# Stepwise substitutions in a minibinder against a bacterial macro domain protein

The target is a bacterial macro domain protein: MQGELTEKEVEDLKSCYRACLTKATEAKCKSIAFCCISTGVFMFPKDKAAEIAVSTVREWLDAHPESTVERVIFNVFTDEDREIYEELLKG

The starting binder is: MEIRVPHNRKYAPAMGRAFIKIVYMLKPGEEMTRELLAEKLRIVIREETDPNVRRVARVMLRNVRYIQAFRIGGGRYAFVIMNFDEWMEELLQ

Predicted starting complex, target first:
């Protein structure tokens, strides 16, 4: 139903990923997984959110070569979400 | 550096289902603290009929200190799981 992310929601999502990666680095983690849940999961704009998630994580890791994080996992729940993330991650 | 989806198609989705159940147990405005997450995990373990979801919820509870929850607005939550691959190895044992 709700199809669009606002500018504030986009920035909040980016900030969430950055904070998580920072916290994981402070904790000396080598791997981290993200599980994003919303009420009404099918109303979440999946392809846009996935694009934001992948690009934010890539940009952060490029900017922080000192980070302990070597592996980021997007813990998808459905085959549809898996396909979205796999396509974005092809490169 | 590796960015991927989980290799396991069984326990990773079961973990997602556990988180969905936990989010639906939240009252409006309630913040997902680690204590509240543990409380809700105990409920999932007690009440869930799917043995895969129960098994995953038990592992999540044992490792609750490695789970960070973020409220990202609009009723959305991000659960961050530190050292995820070690958890998947435990589940496959």
């Amino acid at each position: 139903m709700q199809g669009e992310l606002t500018e504030k929601e986009v920035e909040d999502l980016k900030s969430c990923y950055r904070a998580c990666l920072t916290k994981a680095t402070e904790a000396k983690c080598k791997s981290i997984a993200f599980c994003c849940i919303s009420t009404g999961v099918f109303m979440f704009p999946k392809d846009k959110a996935a694009e934001i998630a992948v690009s934010t994580v890539r940009e952060w890791l490029d900017a922080h070569p000192e980070s302990t994080v070597e592996r980021v996992i997007f813990n998808v729940f459905t085959d549809e979400d898996r396909e979205i993330y796999e396509e974005l991650l092809k490169g | 550096m590796e960015i991927r989806v989980p290799h396991n198609r069984k326990y990773a989705p079961a973990m997602g289902r556990a988180f969905i159940k936990i989010v639906y147990m939240l009252k409006p405005g309630e913040e997902m603290t680690r204590e509240l997450l543990a409380e809700k995990l105990r409920i999932v373990i007690r009440e869930e009929t799917d043995p895969n979801v129960r098994r995953v919820a038990r592992v999540m509870l044992r490792n609750v200190r490695y789970i960070q929850a973020f409220r990202i607005g609009g009723g959305r939550y991000a659960f961050v799981i530190m050292n995820f691959d070690e958890w998947m190895e435990e589940l496959l044992q």

All structures and outcomes here are computed, and nothing said about binding comes from measurement.

Step 1. Binder Arg76, which forms a salt bridge with target Glu9 and lies against Ser38 and Phe44, changes to Ser. The ranking hardly moves, so the start remains the working design. Serine hydrogen-bonds to target Ser38, which may offset the lost contacts.

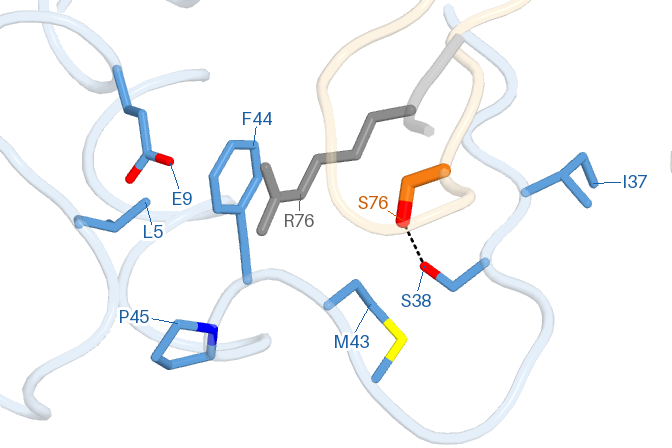
Arg76 to Ser near target Glu9, Ser38 and Phe44, with the old side chain gray, the new one orange and target residues blue. These views use one predicted model apiece and draw its polar contacts as dashes; a bond that most other predictions lack is treated as absent in the text.

Step 2. Ala78 to Leu alters a binder strand residue that only grazes target Cys16, Cys35 and Cys36. The variant ranks far better and becomes the working design. Leucine nestles against target Cys16, Tyr17, Phe34 and Cys36, probably filling a hydrophobic hollow between helix and strand that alanine leaves empty.

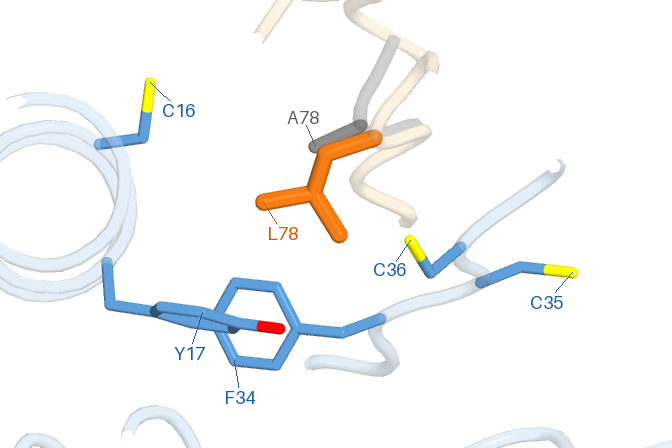
Ala78 to Leu among target Cys16, Tyr17, Phe34 and Cys36.

Step 3. The binder takes Gly16 to Glu and Gln68 to Phe. The glycine skims target Cys35, Ile37, Asn75 and Phe77, and the glutamine just reaches Lys23. Predicted binding is about the same, and neither is kept. Glutamate meets target Phe77 and phenylalanine rests on Lys23, but contacts lost along the binder's first strand may cancel any benefit.

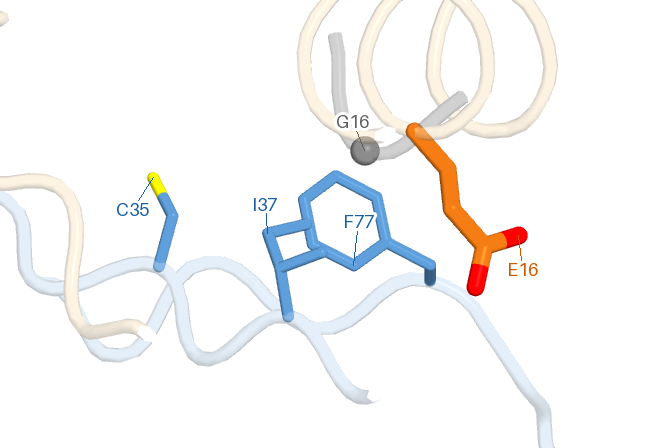
Gly16 to Glu beside target Cys35, Ile37 and Phe77.

Step 4. Pro6 to Ser comes with Gly74 to Pro. Binder Pro6 touches target Ile73 and Asn75 and hydrogen-bonds through its backbone to Arg82, while the loop glycine brushes Glu9 and Met43. The modelled interaction gets stronger, and both are carried forward. Serine makes backbone hydrogen bonds with target Phe74 and Val76 and also bonds to Asn75; the new proline meets Phe42. Restoring the backbone NH that proline lacks plausibly extends the strand pairing, though neither substitution is tested alone.

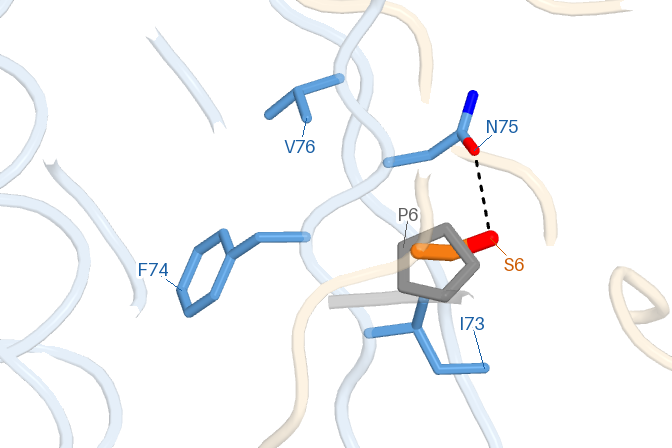
Pro6 to Ser along target Ile73 through Val76.

Step 5. Arg9 to His replaces a binder loop residue that pairs with target Asp79 but sits near the like-charged Arg82. The ranking is level, and arginine stays. Histidine scarcely reaches target Asn75, so losing an attraction and a repulsion together may even out.

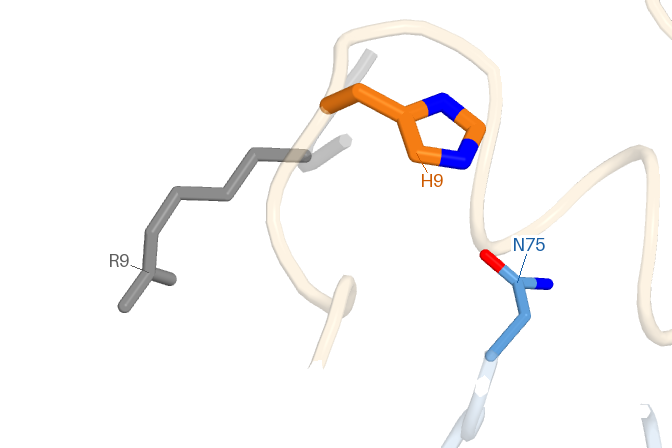
Arg9 to His near target Asn75, with the old binder overlaid on the new pose.

Step 6. Gly16 to Arg and Tyr24 to Arg both fall in the binder's first helix. The glycine grazes target Phe77; the tyrosine leans on Thr39 and hydrogen-bonds to the Gly40 backbone. The pair is predicted to boost binding and joins the working design. Binder Arg16 lies against target Phe77, and binder Arg24 bonds to the backbone of target Thr39. Either could be responsible, although glutamate also reaches Phe77 in step 3 without a net gain.

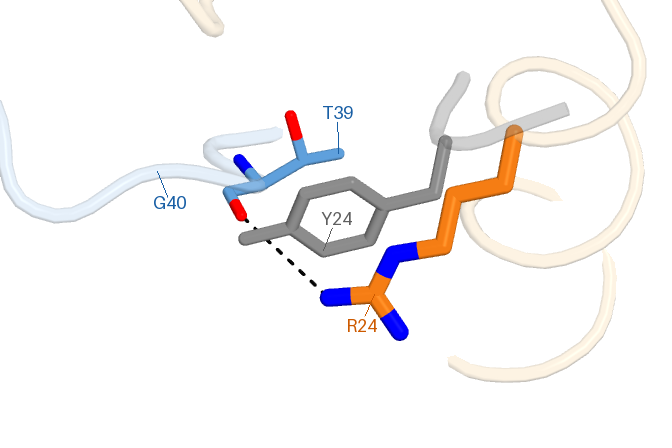
Tyr24 to Arg beside target Thr39 and Gly40.

Step 7. Binder Ser6, hydrogen-bonded to target Asn75 and the backbone of Phe74 and Val76, changes to Ile. The variant ranks about equally and is set aside. Isoleucine keeps both backbone bonds and trades target Asn75 for Ile73, suggesting that pairing matters more here than the hydroxyl.

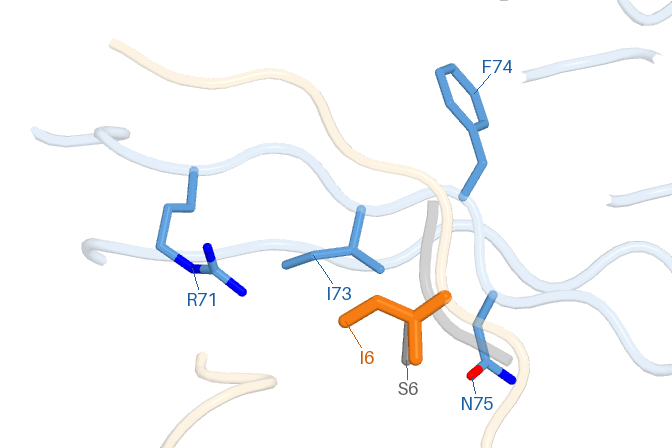
Ser6 to Ile near target Ile73, Phe74 and Asn75.

Step 8. Ala12 to Met and Met15 to Ser change two binder helix residues that rest on target Phe77. The result ranks worse and is dropped. The new methionine touches target Asn75 and Phe77, but serine makes no lasting contact. Removing nonpolar cover from the ring may be the cost, though crowding at binder position 12 is also possible.

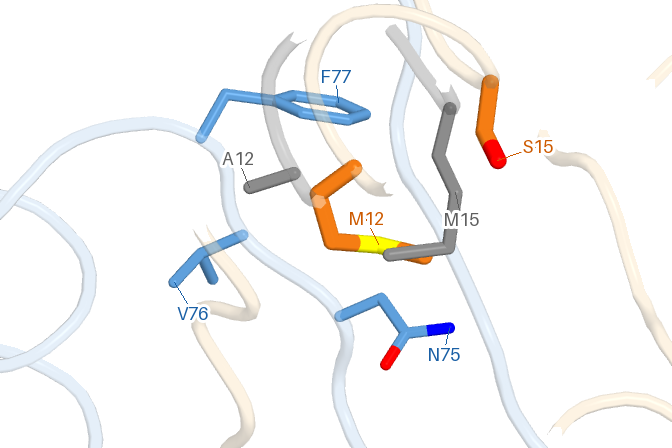
Ala12 to Met and Met15 to Ser around target Asn75 and Phe77.

Step 9. Ile3 to Trp is paired with Val23 to Thr. The binder's isoleucine sits among target Val57, Arg58, Leu61, Phe74 and Leu89, and its valine brushes Thr39. This variant is predicted to bind more weakly, so both revert. Tryptophan keeps those neighbours and adds target Val72, while threonine has no steady partner. The indole may be too bulky, but the contacts do not settle the cause.

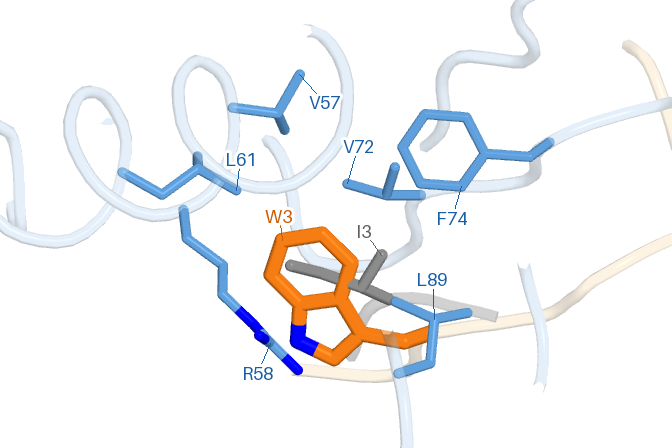
Ile3 to Trp among target Val57, Leu61, Phe74 and Leu89.

Step 10. Next come Arg4 to Ala and Ile72 to Leu. The binder's arginine pairs its backbone with target Val72 and Phe74 and lies against the like-charged Arg71; its isoleucine touches Leu13. The modelled interaction holds steady, and the working design stands. Alanine preserves the pairing and leucine still meets target Leu13, which probably explains the tolerance.

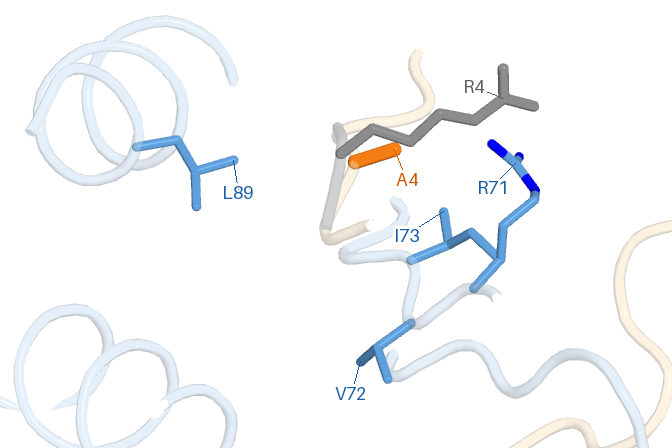
Arg4 to Ala beside target Arg71, Val72 and Ile73.

Step 11. Arg76 to Glu and Leu78 to Gly share a binder strand, where arginine contacts target Ser38 and Phe44, and leucine contacts Tyr17, Phe34 and Cys36. Together they are predicted to diminish binding and are discarded. Glutamate adds hydrogen bonds to target Ser38 and the Phe44 backbone, but glycine only skims Cys35 and Cys36. Given step 2, the emptied hollow is the likelier cause.

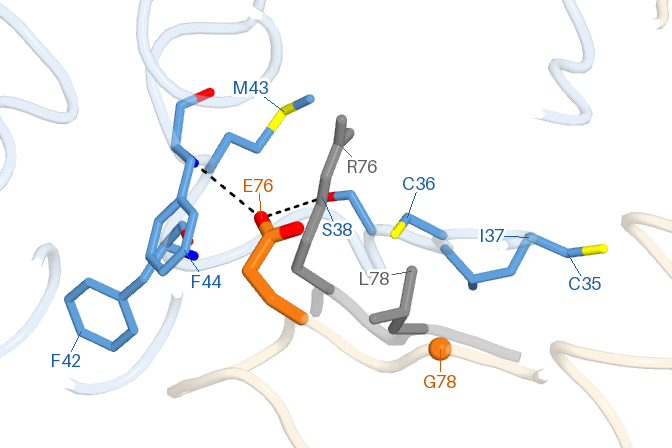
Arg76 to Glu and Leu78 to Gly near target Cys36, Ser38 and Phe44.

Step 12. Met1 to Asn changes the binder's first residue, which touches target Leu61. The ranking is essentially unchanged, and methionine stays. Asparagine makes the same contact, so this terminal position seems undemanding.

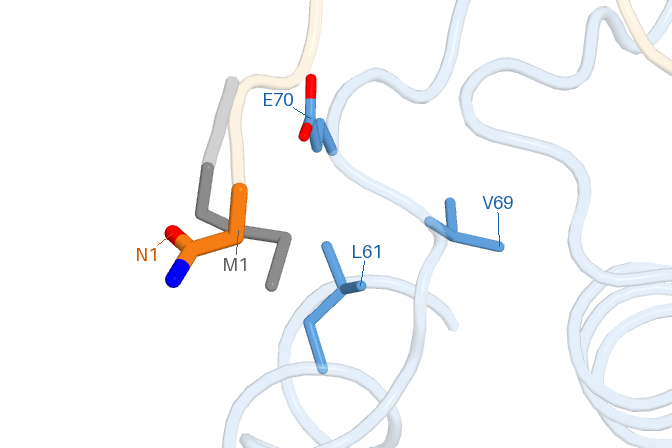
Met1 to Asn near target Leu61, Val69 and Glu70.

Step 13. Met1 to Pro accompanies Gln68 to Arg. The binder's methionine rests on target Leu61, and its glutamine hydrogen-bonds to Lys23. Predicted binding changes little, so neither is adopted. Proline touches target Leu61 and Glu70, while arginine hardly meets the like-charged Lys23, implying that the lost hydrogen bond contributes little.

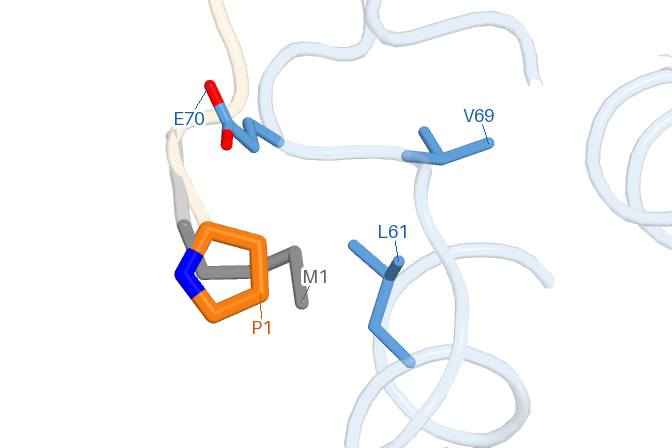
Met1 to Pro near target Leu61, Val69 and Glu70.

Step 14. The binder takes Arg76 to Met, beside target Ser38 and Phe44, and Leu78 to Arg, against target Tyr17, Phe34 and Cys36. The modelled interaction gets weaker, and the pair is rejected. Methionine keeps its predecessor's contacts; the new arginine hydrogen-bonds to target Tyr17 but loses Cys36. One bond probably cannot repay placing a charge in this hydrophobic site.

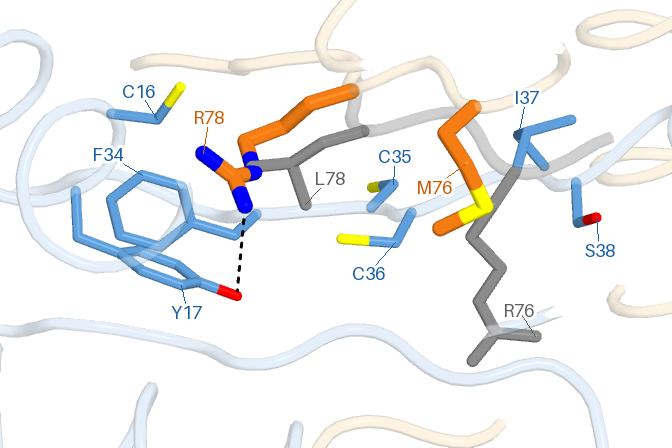
Leu78 to Arg and Arg76 to Met near target Tyr17, Phe34, Cys36 and Ser38.

Step 15. Binder Arg9, salt-bridged to target Asp79 and close to Arg82, changes to Asn. It ranks alongside the working design and is not retained. Asparagine only brushes target Asn75, so, as with histidine, the salt bridge looks dispensable.

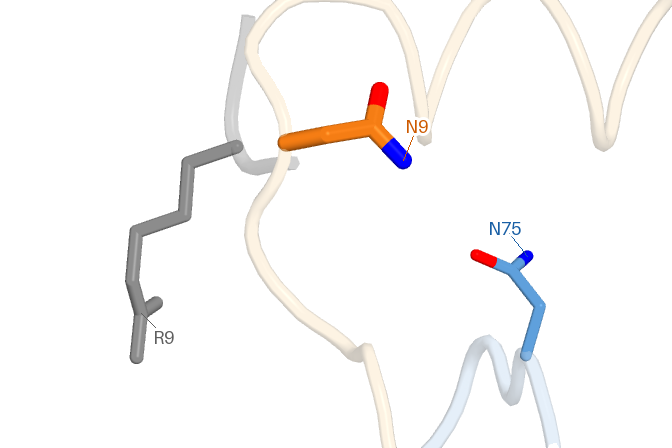
Arg9 to Asn near target Asn75, with the old binder overlaid on the new pose.

Step 16. Arg9 to Lys alters the same binder residue beside target Asp79 and Arg82. No real difference in ranking emerges, and arginine remains. Lysine keeps the salt bridge without the close approach to target Arg82, suggesting that this repulsion is minor too.

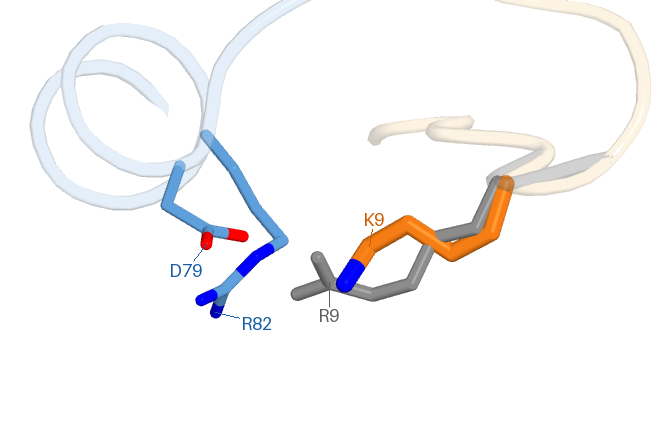
Arg9 to Lys beside target Asp79 and Arg82.

Step 17. Met82 to Gln replaces a binder strand residue lodged among target Lys23, Ala24, Cys29 and Ile32. The substitution is predicted to diminish binding, so methionine stays. Glutamine holds only target Cys29, and binder Ile3 also loses some contacts. Although similar in length, a polar amide probably suits this largely nonpolar patch less well.

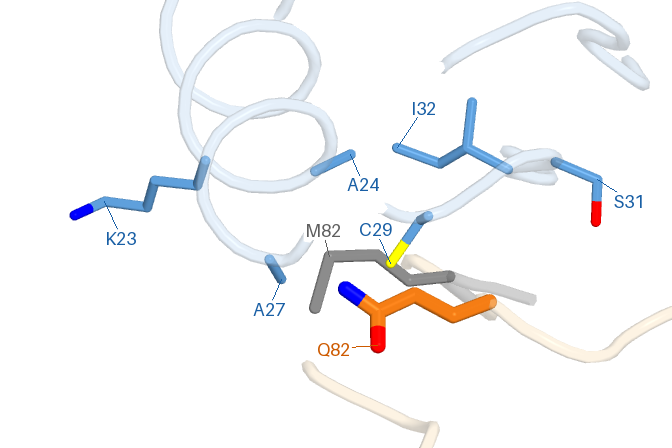
Met82 to Gln among target Lys23, Ala24, Cys29 and Ile32.

Step 18. Glu2 to Met is combined with Phe79 to Ile. The binder's glutamate forms a salt bridge with target Arg71 and backbone bonds with Glu70 and Val72; its phenylalanine pairs with the Cys35 backbone. The variant ranks about the same and is not kept. The salt bridge goes and isoleucine gains target Ile37, while the surviving backbone bonds likely hold both strands in place.

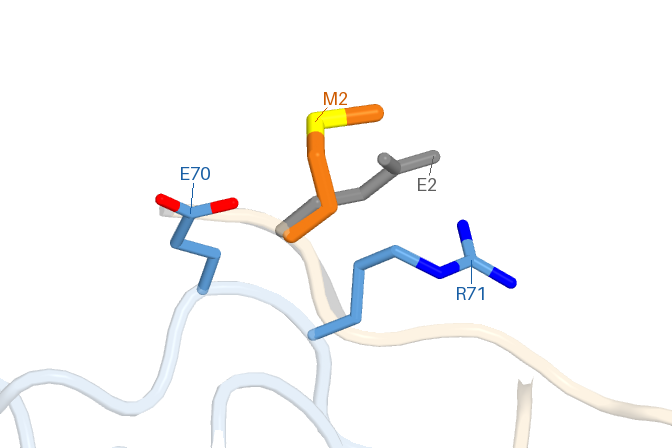
Glu2 to Met beside target Glu70 and Arg71.

The best design is the one from step 6, carrying Pro6 to Ser, Gly16 to Arg, Tyr24 to Arg, Gly74 to Pro and Ala78 to Leu. It ranks far better than the start, and its interface is predicted with confidence: MEIRVSHNRKYAPAMRRAFIKIVRMLKPGEEMTRELLAEKLRIVIREETDPNVRRVARVMLRNVRYIQAFRIGPGRYLFVIMNFDEWMEELLQ

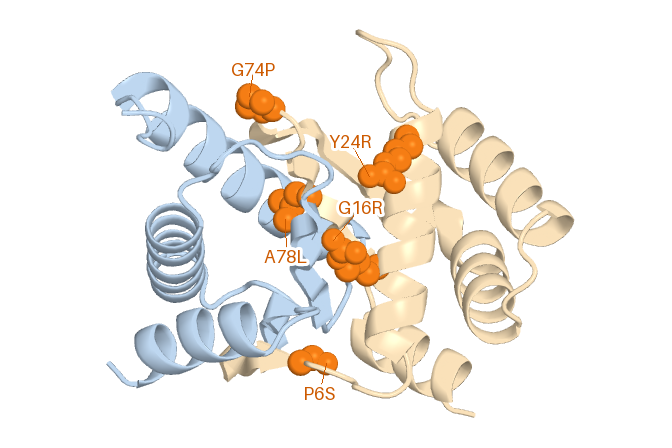
The final complex, with the target pale blue, the binder pale orange and side chains that differ from the start as orange spheres.

The predictions favor a binder that pairs with two target strands. Binder positions 2, 4 and 6 follow target Glu70 through Val76, and binder positions 75, 77, 79, 81 and 83 follow target Thr39 back to Ser31. Those varied accept other side chains while the backbone bonds survive, and position 6 appears to prefer serine or isoleucine to proline.

Beside these strands, the models favor well-fitted nonpolar side chains. The clearest is binder Leu78 against target Tyr17, Phe34 and Cys36, followed by binder Met82 against target Ala24, Cys29 and Ile32. Paired substitutions give less certain support to the binder's Ile3, Pro74, Arg16 and Arg24, and to Ala12 and Met15 over target Phe77. Binder positions 1 and 9 are tolerant, and the salt bridges tested seem to add little. The predictions argue against a tiny or charged residue at binder position 78, a polar one at 82 and, more tentatively, a bulky ring at 3.